Client: The target is a DUF6894 domain-containing protein from Bosea, possibly a single domain of it: MPKFRVTSNDPQGSSRQSIDYPSEQAASDDAQRSLADMAKDALPDGKRAHFKVRVEDQAGEEVYCGSLDFQGHGREKREGRDTTES

The starting design is a nanobody: QVQLVESGGGLVQPGGSLRLSCAASGFPRNGFRRYVMGWFRQAPGQGLEAVAAILGFFHATYYADSVKGRFTISRDNSKNTLYLQMNSLRAEDTAVYYCAADENDDTFDPSDVDYWGQGTLVTVSS

Computed backbone of the complex, before any changes:
């Protein structure tokens, strides 16, 4: 099986592994699913979080890069809503 | 302070099954999944042998040839727990089994392991 170098990043840091996949598509699909899993595991405790995965082939060519930037907020009372009345 | 605590070892007959668990504590939230988790074993008078490993971020596993098809590694990142299902056990599987955590990405090698459990004894005999 072809070997791919995979890199993952979350708010706590990064990791890198070499993994055998049967194809580039299999590696990219797994990276995309893993990106979703990282977000699922980290939420709902995160207010804002960035997640990234990257897949390279043995020649060092990037075959996939994905990211998720989660942000959320409750009631809209800050952005453009900071009003003061005396 | 990270701690790894194995359980599930014991005496079992050849052909039998055991399930090992490794409970991890002391990791910050989501810290457990950053680690390659796995099992090493050491039979009496032998060196350490890597048995199986599983990544936290990707769906990839490794097995020693001697256990392929008989052992299954899994993990539950939400419970900070690692498992080893051992089926079709043989006398040569007798060993102390160690849970291990390795943050580095190259190989699952004893010299690169960051945290070790204290071990759980598996004895396979009639």
């Amino acid at each position: 099986m072809p070997k791919f170098r995979v890199t993952s990043n979350d708010p706590q840091g990064s990791s890198r592994q070499s993994i055998d996949y049967p194809s580039e598509q299999a590696a990219s699909d797994d990276a995309q699913r893993s990106l979703a899993d990282m977000a699922k595991d980290a939420l709902p405790d995160g207010k804002r979080a960035h997640f990234k995965v990257r897949v390279e082939d043995q020649a060092g060519e990037e075959v996939y890069c994905g990211s998720l930037d989660f942000q959320g907020h409750g009631r809209e009372k800050r952005e453009g809503r900071d009003t003061t009345e005396s | 302070q990270v701690q790894l605590v194995e359980s599930g070892g014991g005496l079992v007959q050849p052909g039998g099954s055991l399930r090992l668990s490794c409970a991890a504590s002391g990791f910050p939230r989501n810290g457990f999944r950053r680690y390659v988790m796995g099992w090493f074993r050491q039979a009496p008078g032998q060196g350490l042998e890597a048995v199986a490993a599983i990544l936290g971020f990707f769906h990839a596993t490794y097995y020693a040839d001697s256990v392929k098809g008989r052992f299954t590694i899994s993990r539950d990142n939400s419970k900070n727990t690692l498992y080893l299902q051992m089926n079709s056990l043989r006398a040569e599987d007798t060993a102390v089994y160690y849970c291990a955590a390795d943050e580095n990405d190259d190989t699952f090698d004893p010299s690169d392991v960051d945290y070790w459990g204290q071990g759980t004894l598996v004895t396979v005999s009639s």

How does it sit on the target?

Consultant: Nothing here comes from an assay; structures and effects on binding alike are a model's predictions. Numbering runs sequentially along each chain, not by an antibody scheme.

In the binder's CDR1 loop, Arg33 and Arg34 form salt bridges with target Asp41 and Asp10, respectively. CDR2 lays Leu55, Phe57 and Phe58 across the target's strands and helix, while its His59 hydrogen-bonds to target Asp30. In CDR3, Asp105 rests against target Gln17.

Client: Is D105P likely to strengthen binding?

Consultant: No, it is predicted to be neutral. Where the aspartate leans on target Gln17, proline only grazes it, which suggests that the original contact contributes little. The starting sequence remains the working design.

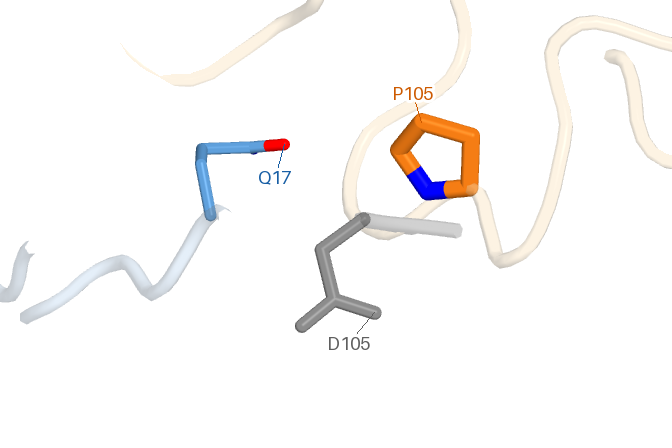
D105P beside target Gln17, with the old binder laid onto the new pose, the old side chain gray, the new one orange and the target's residues blue. These views use one predicted model apiece and draw its polar contacts as dashes; the discussion ignores those that don't recur across predictions.

Client: How does A60Y affect the thermodynamic favourability of binding?

Consultant: In the model it is essentially unaffected. Alanine and tyrosine at this CDR2 position both touch target Ile19, and the much larger ring finds no additional partner. Ala60 stays.

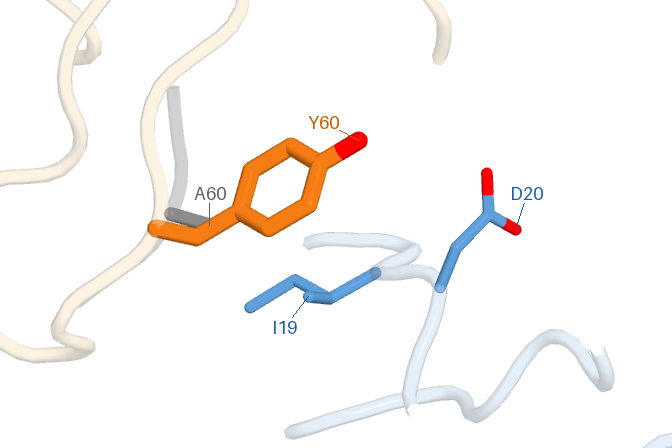
A60Y with target Ile19 and Asp20.

Client: Does the D105E mutant bind more tightly or more loosely than the working design?

Consultant: Neither; it is expected to bind about as well. Glutamate keeps the negative charge on a longer side chain, but its placement is too uncertain to say what becomes of the contact with target Gln17. The mutation is not kept.

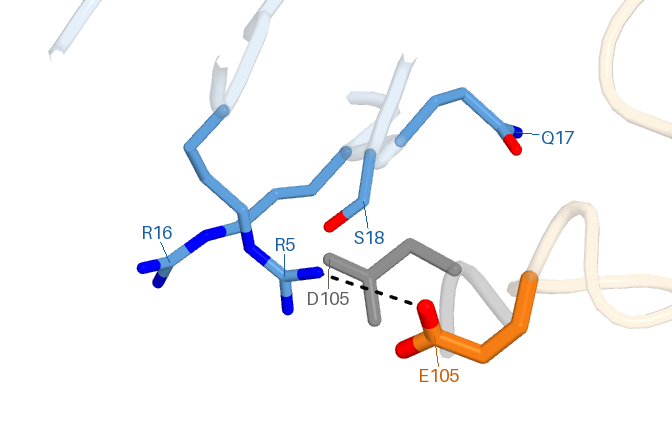
D105E with target Arg5, Arg16, Gln17 and Ser18.

Client: Relative to the working design, is the mutant with G31A and R33I a tighter or a looser binder?

Consultant: Looser, by prediction, so both are dropped. In the working design's CDR1, Gly31 skims target Gln12 and Arg33 pairs with target Asp41. Isoleucine cannot form that salt bridge, which is a plausible cost. However, neither new residue is reliably placed, and the mutations come together, so the blame cannot be assigned.

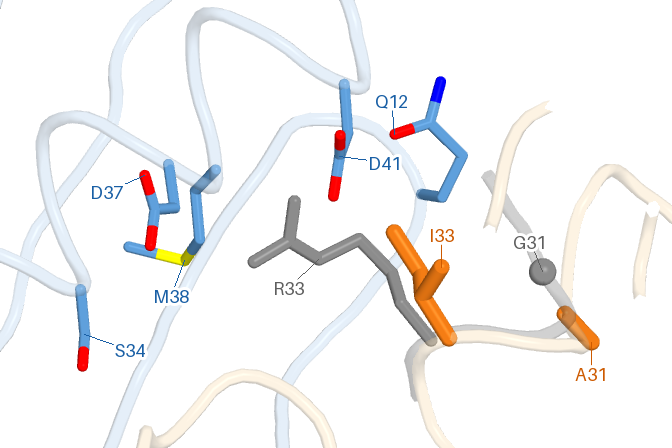
G31A and R33I with target residues including Gln12, Asp37 and Asp41.

Client: Should G31L with R34N be considered a gain-of-binding mutant?

Consultant: No, it is predicted to lose binding. Binder Arg34 pairs with target Asp10, lies against Gln12 and Gly13, and hydrogen-bonds to the Ser14 backbone. A short, neutral asparagine is unlikely to replace all that, though leucine in place of flexible Gly31 could also hurt. The new contacts are unresolved, and the working design stands.

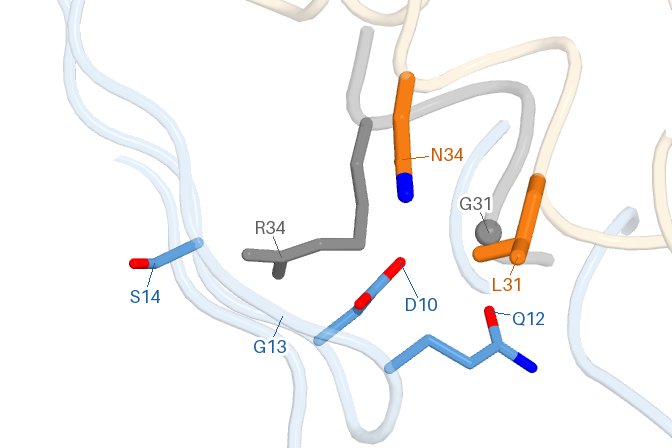
G31L and R34N with target Asp10, Gln12, Gly13 and Ser14.

Client: Explain briefly how N30G changes binding.

Consultant: It leaves computed binding about as it is. Removing this CDR1 side chain gives up packing against target Ala42 and leaves a glancing contact with Gln12. Elsewhere, binder Tyr62 gains a hydrogen bond to the backbone of target Ser18, so small effects may cancel. Asn30 stays.

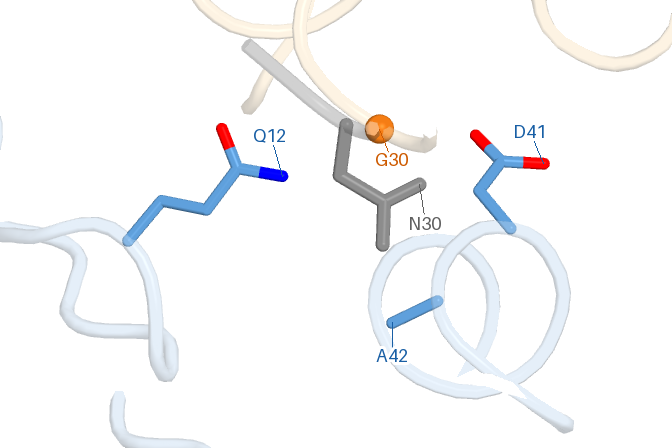
N30G with target Gln12, Asp41 and Ala42.

Client: Is F57L likely to make binding stronger?

Consultant: No, the prediction is about neutral. Binder Phe57 sits against target Ser8 and Met38, with a backbone hydrogen bond to Ser34. Leucine is also sizeable and hydrophobic and may stand in for the ring, but the model does not settle where it lies. Phe57 is retained.

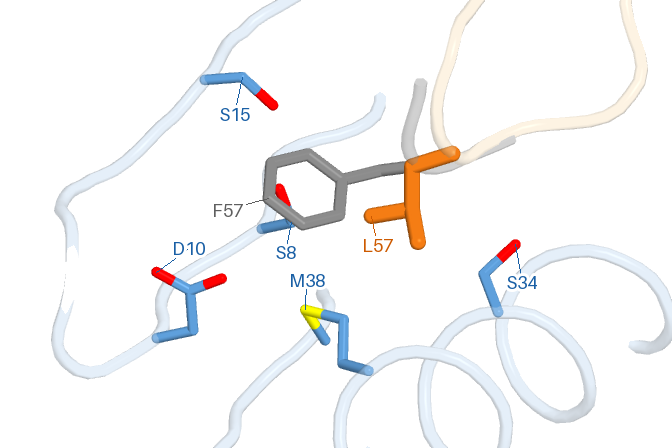
F57L with target residues including Ser8, Ser34 and Met38.

Client: What does D105Y do to the favourability of binding?

Consultant: Predicted favourability goes up by a large margin. Tyrosine still packs against target Gln17, but its backbone now hydrogen-bonds to the backbones of target Arg16 and Ser18, much as neighbouring strands pair in a sheet. Aspartate and glutamate have the same backbone groups, so the inference is that the ring helps seat the loop for this pairing.

CDR2 adjusts too. Phe57 gains packing against target Asp37 and Asp41, Phe58 trades target Ser8 for Val53, and Ala60 leaves target Ile19. This mutant becomes the working design.

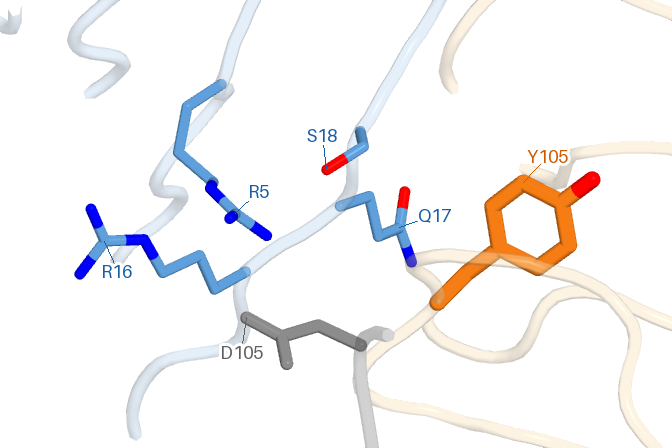
D105Y with target Arg5, Arg16, Gln17 and Ser18.

Client: With R34K and F58Y, does the binder hold the target more tightly or more loosely?

Consultant: Neither; modelled binding is about the same. Lysine keeps the salt bridge to target Asp10 and the backbone hydrogen bond that Arg34 now makes to Gln17, and it hydrogen-bonds to Gln12 instead of packing there. Binder Tyr58 still meets target Val6, Ile19 and Ser34, while exchanging Asp30 and Val53 for Gln17. Preserving the charge and the ring seems sufficient, but neither mutation is carried forward.

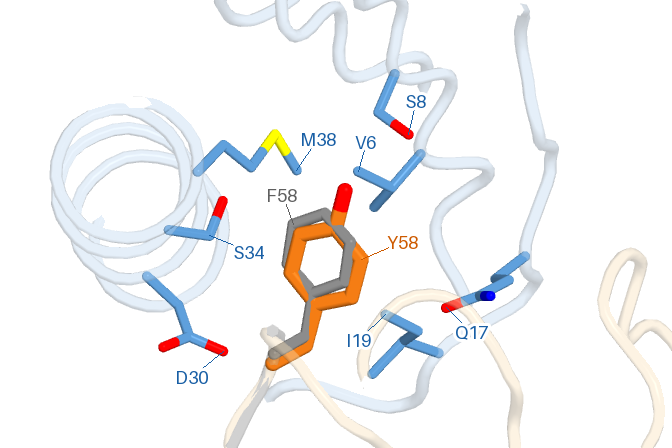
F58Y with target residues including Val6, Gln17, Ile19 and Ser34.

Client: Is the mutant with E103K and N104D tighter or looser than the working design?

Consultant: Tighter, according to the prediction. In CDR3, Lys103 keeps the glutamate's packing against target Ser15 and its backbone hydrogen bond to Gln17, and adds a hydrogen bond to the Ser14 backbone. Asp104 bonds to the backbone of target Arg16 just as asparagine does. Binder Arg29 also regains a backbone hydrogen bond to target Gln12, present in the starting design.

The added bonds may explain the gain, though neither mutation can take the credit alone. Both join the working design.

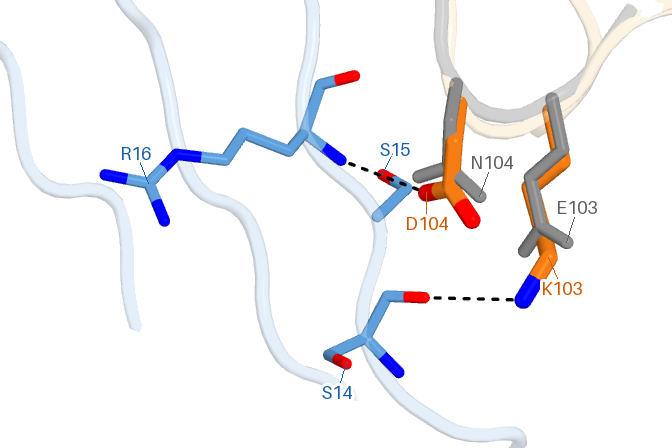
E103K and N104D with target Ser14, Ser15 and Arg16.

Client: Does T107G count as a gain-of-binding mutation?

Consultant: Yes, it gains binding in the model and is carried forward. Neither threonine nor glycine at this CDR3 position makes a lasting contact with the target, so contacts do not explain the result. Glycine permits backbone angles that other residues resist and might ease the loop's turn, but that is conjecture.

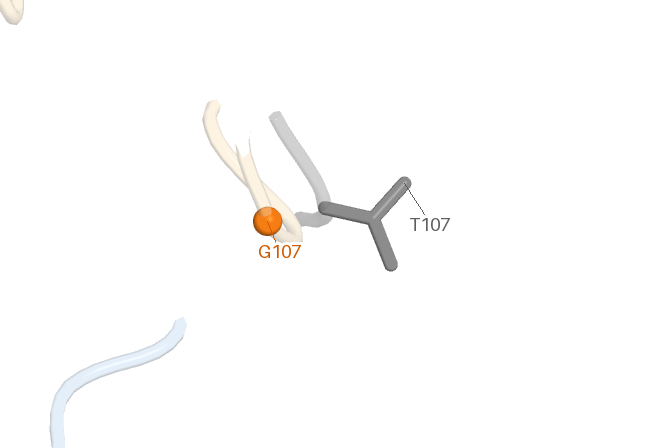
T107G, with no target residue near enough to be drawn.

Client: How do R34L and F57V together change binding?

Consultant: They erode predicted binding severely. Binder Leu34 touches target Gln12 and Gly13 but loses the Asp10 salt bridge and the backbone bond to Gln17. Binder Val57 still reaches target Met38 and Ser34, but not Asp37 or Asp41, and its backbone bond to target Arg33 is gone.

The binder's own Arg33 also abandons target Asp37 and Asp41 for Asp10. The hold on the helix appears to suffer, although this pair alone cannot show how much each mutation costs. Both are rejected.

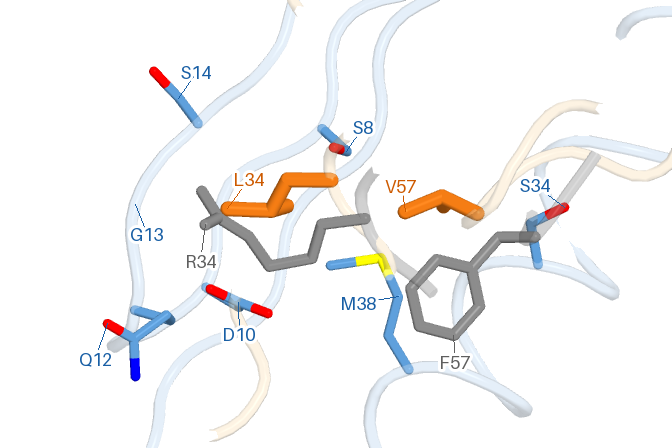
R34L and F57V with target residues including Asp10, Gln12, Ser34 and Met38.

Client: Is L55V likely to strengthen binding?

Consultant: No, it is expected to weaken it. In CDR2, Leu55 lies against target Gln17 and Ile19, whereas valine, a carbon shorter, hardly reaches either. Binder Lys103 also loses its hydrogen bond to the backbone of target Ser14. The position seems to need reach as well as hydrophobicity, and Leu55 stays.

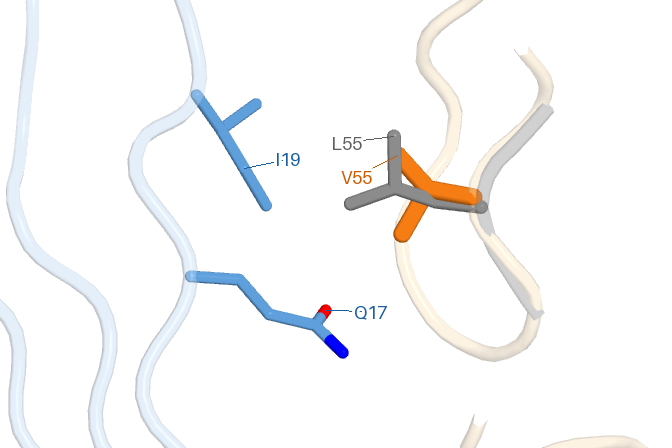
L55V with target Gln17 and Ile19.

Client: How is the favourability of binding affected by H59L with Y105L?

Consultant: It goes down sharply in the prediction. Binder His59 packs against and hydrogen-bonds to target Asp30 and Arg33 on the helix, while Tyr105 pairs with the target strand. Leucine offers neither histidine's polar groups nor tyrosine's flat ring, so both sites could suffer. The model cannot place either leucine with confidence, and their effects cannot be separated. The working design is unchanged.

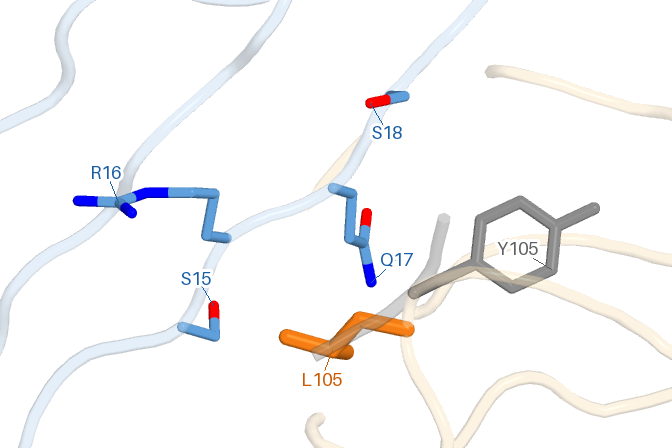
Y105L with target Ser15, Arg16, Gln17 and Ser18.

Client: Does the Y105N mutant bind more tightly or more loosely than the working design?

Consultant: Far more loosely, as modelled. Asparagine only brushes target Gln17, and the backbone pairing with Arg16 and Ser18 disappears. Binder Arg34 and Val36 also lose their contacts with Gln17, and Arg29 its bond to target Gln12.

Meanwhile binder Phe58 returns to target Ser8 and Ala60 to target Ile19, as in the starting design. This partial reversal supports the idea that the tyrosine side chain organises the interface well beyond its own site. Tyr105 is kept.

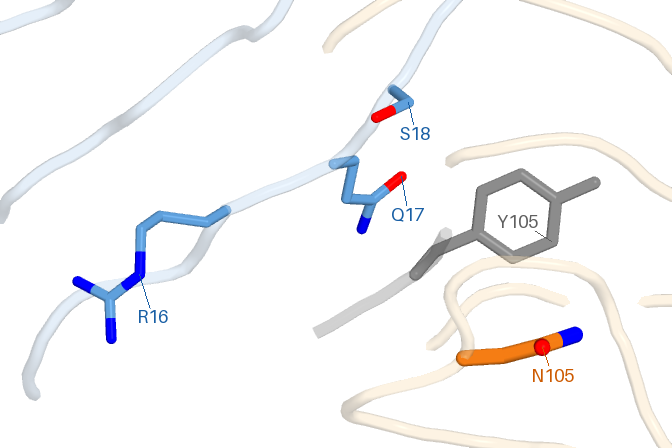
Y105N with target Arg16, Gln17 and Ser18.

Client: Is the mutant with F57V alone a tighter or a looser binder?

Consultant: Much looser, by prediction, and it is not kept. Valine retains target Met38 and the backbone bond to Ser34, but loses the ring's packing against Asp37 and Asp41 and the backbone bond to target Arg33. CDR1 contacts shift too, with Arg29 and Asn30 losing hydrogen bonds to target Gln12 and Asp41, respectively.

F57V is therefore enough for a large predicted loss without R34L. Since leucine is tolerated at position 57 in the starting design, valine may be too short or awkwardly branched, or the ring may matter more once Tyr105 is present.

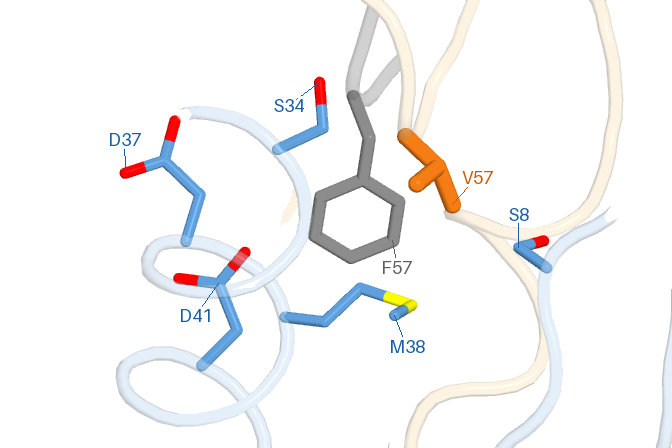
F57V with target Ser8, Ser34, Asp37, Met38 and Asp41.

Client: Which design comes out best overall?

Consultant: The one carrying E103K, N104D, D105Y and T107G, all in CDR3. It is predicted to bind far better than the starting design, and its interface is modelled with confidence: QVQLVESGGGLVQPGGSLRLSCAASGFPRNGFRRYVMGWFRQAPGQGLEAVAAILGFFHATYYADSVKGRFTISRDNSKNTLYLQMNSLRAEDTAVYYCAADKDYDGFDPSDVDYWGQGTLVTVSS

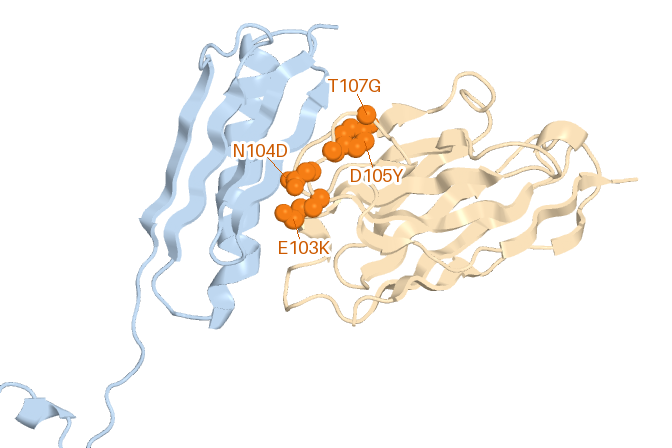
The whole final complex, with the target pale blue, the binder pale orange and the side chains that differ from the start as orange spheres.

Client: What does this target want from a binder?

Consultant: The predictions favour a CDR3 that pairs backbone to backbone with the target strand from Arg16 to Ser18, with tyrosine at binder position 105 lying against target Gln17. They also favour Lys103 with Asp104, and glycine at 107.

In CDR2, they favour hydrophobic side chains with enough reach: leucine at 55 for target Gln17 and Ile19, phenylalanine at 57 against the helix, and an aromatic ring at 58 by target Val6 and Ile19. Around these, binder His59 bonds to target Asp30, and positive side chains at 33 and 34 meet target Asp37, Asp41 and Asp10. The evidence for positions 33, 34, 58 and 59 is less direct, since they change only in double mutants.

The predictions argue against valine at 55 or 57 and against giving up Tyr105 for a small polar residue. More tentatively, they argue against removing the positive charges of CDR1.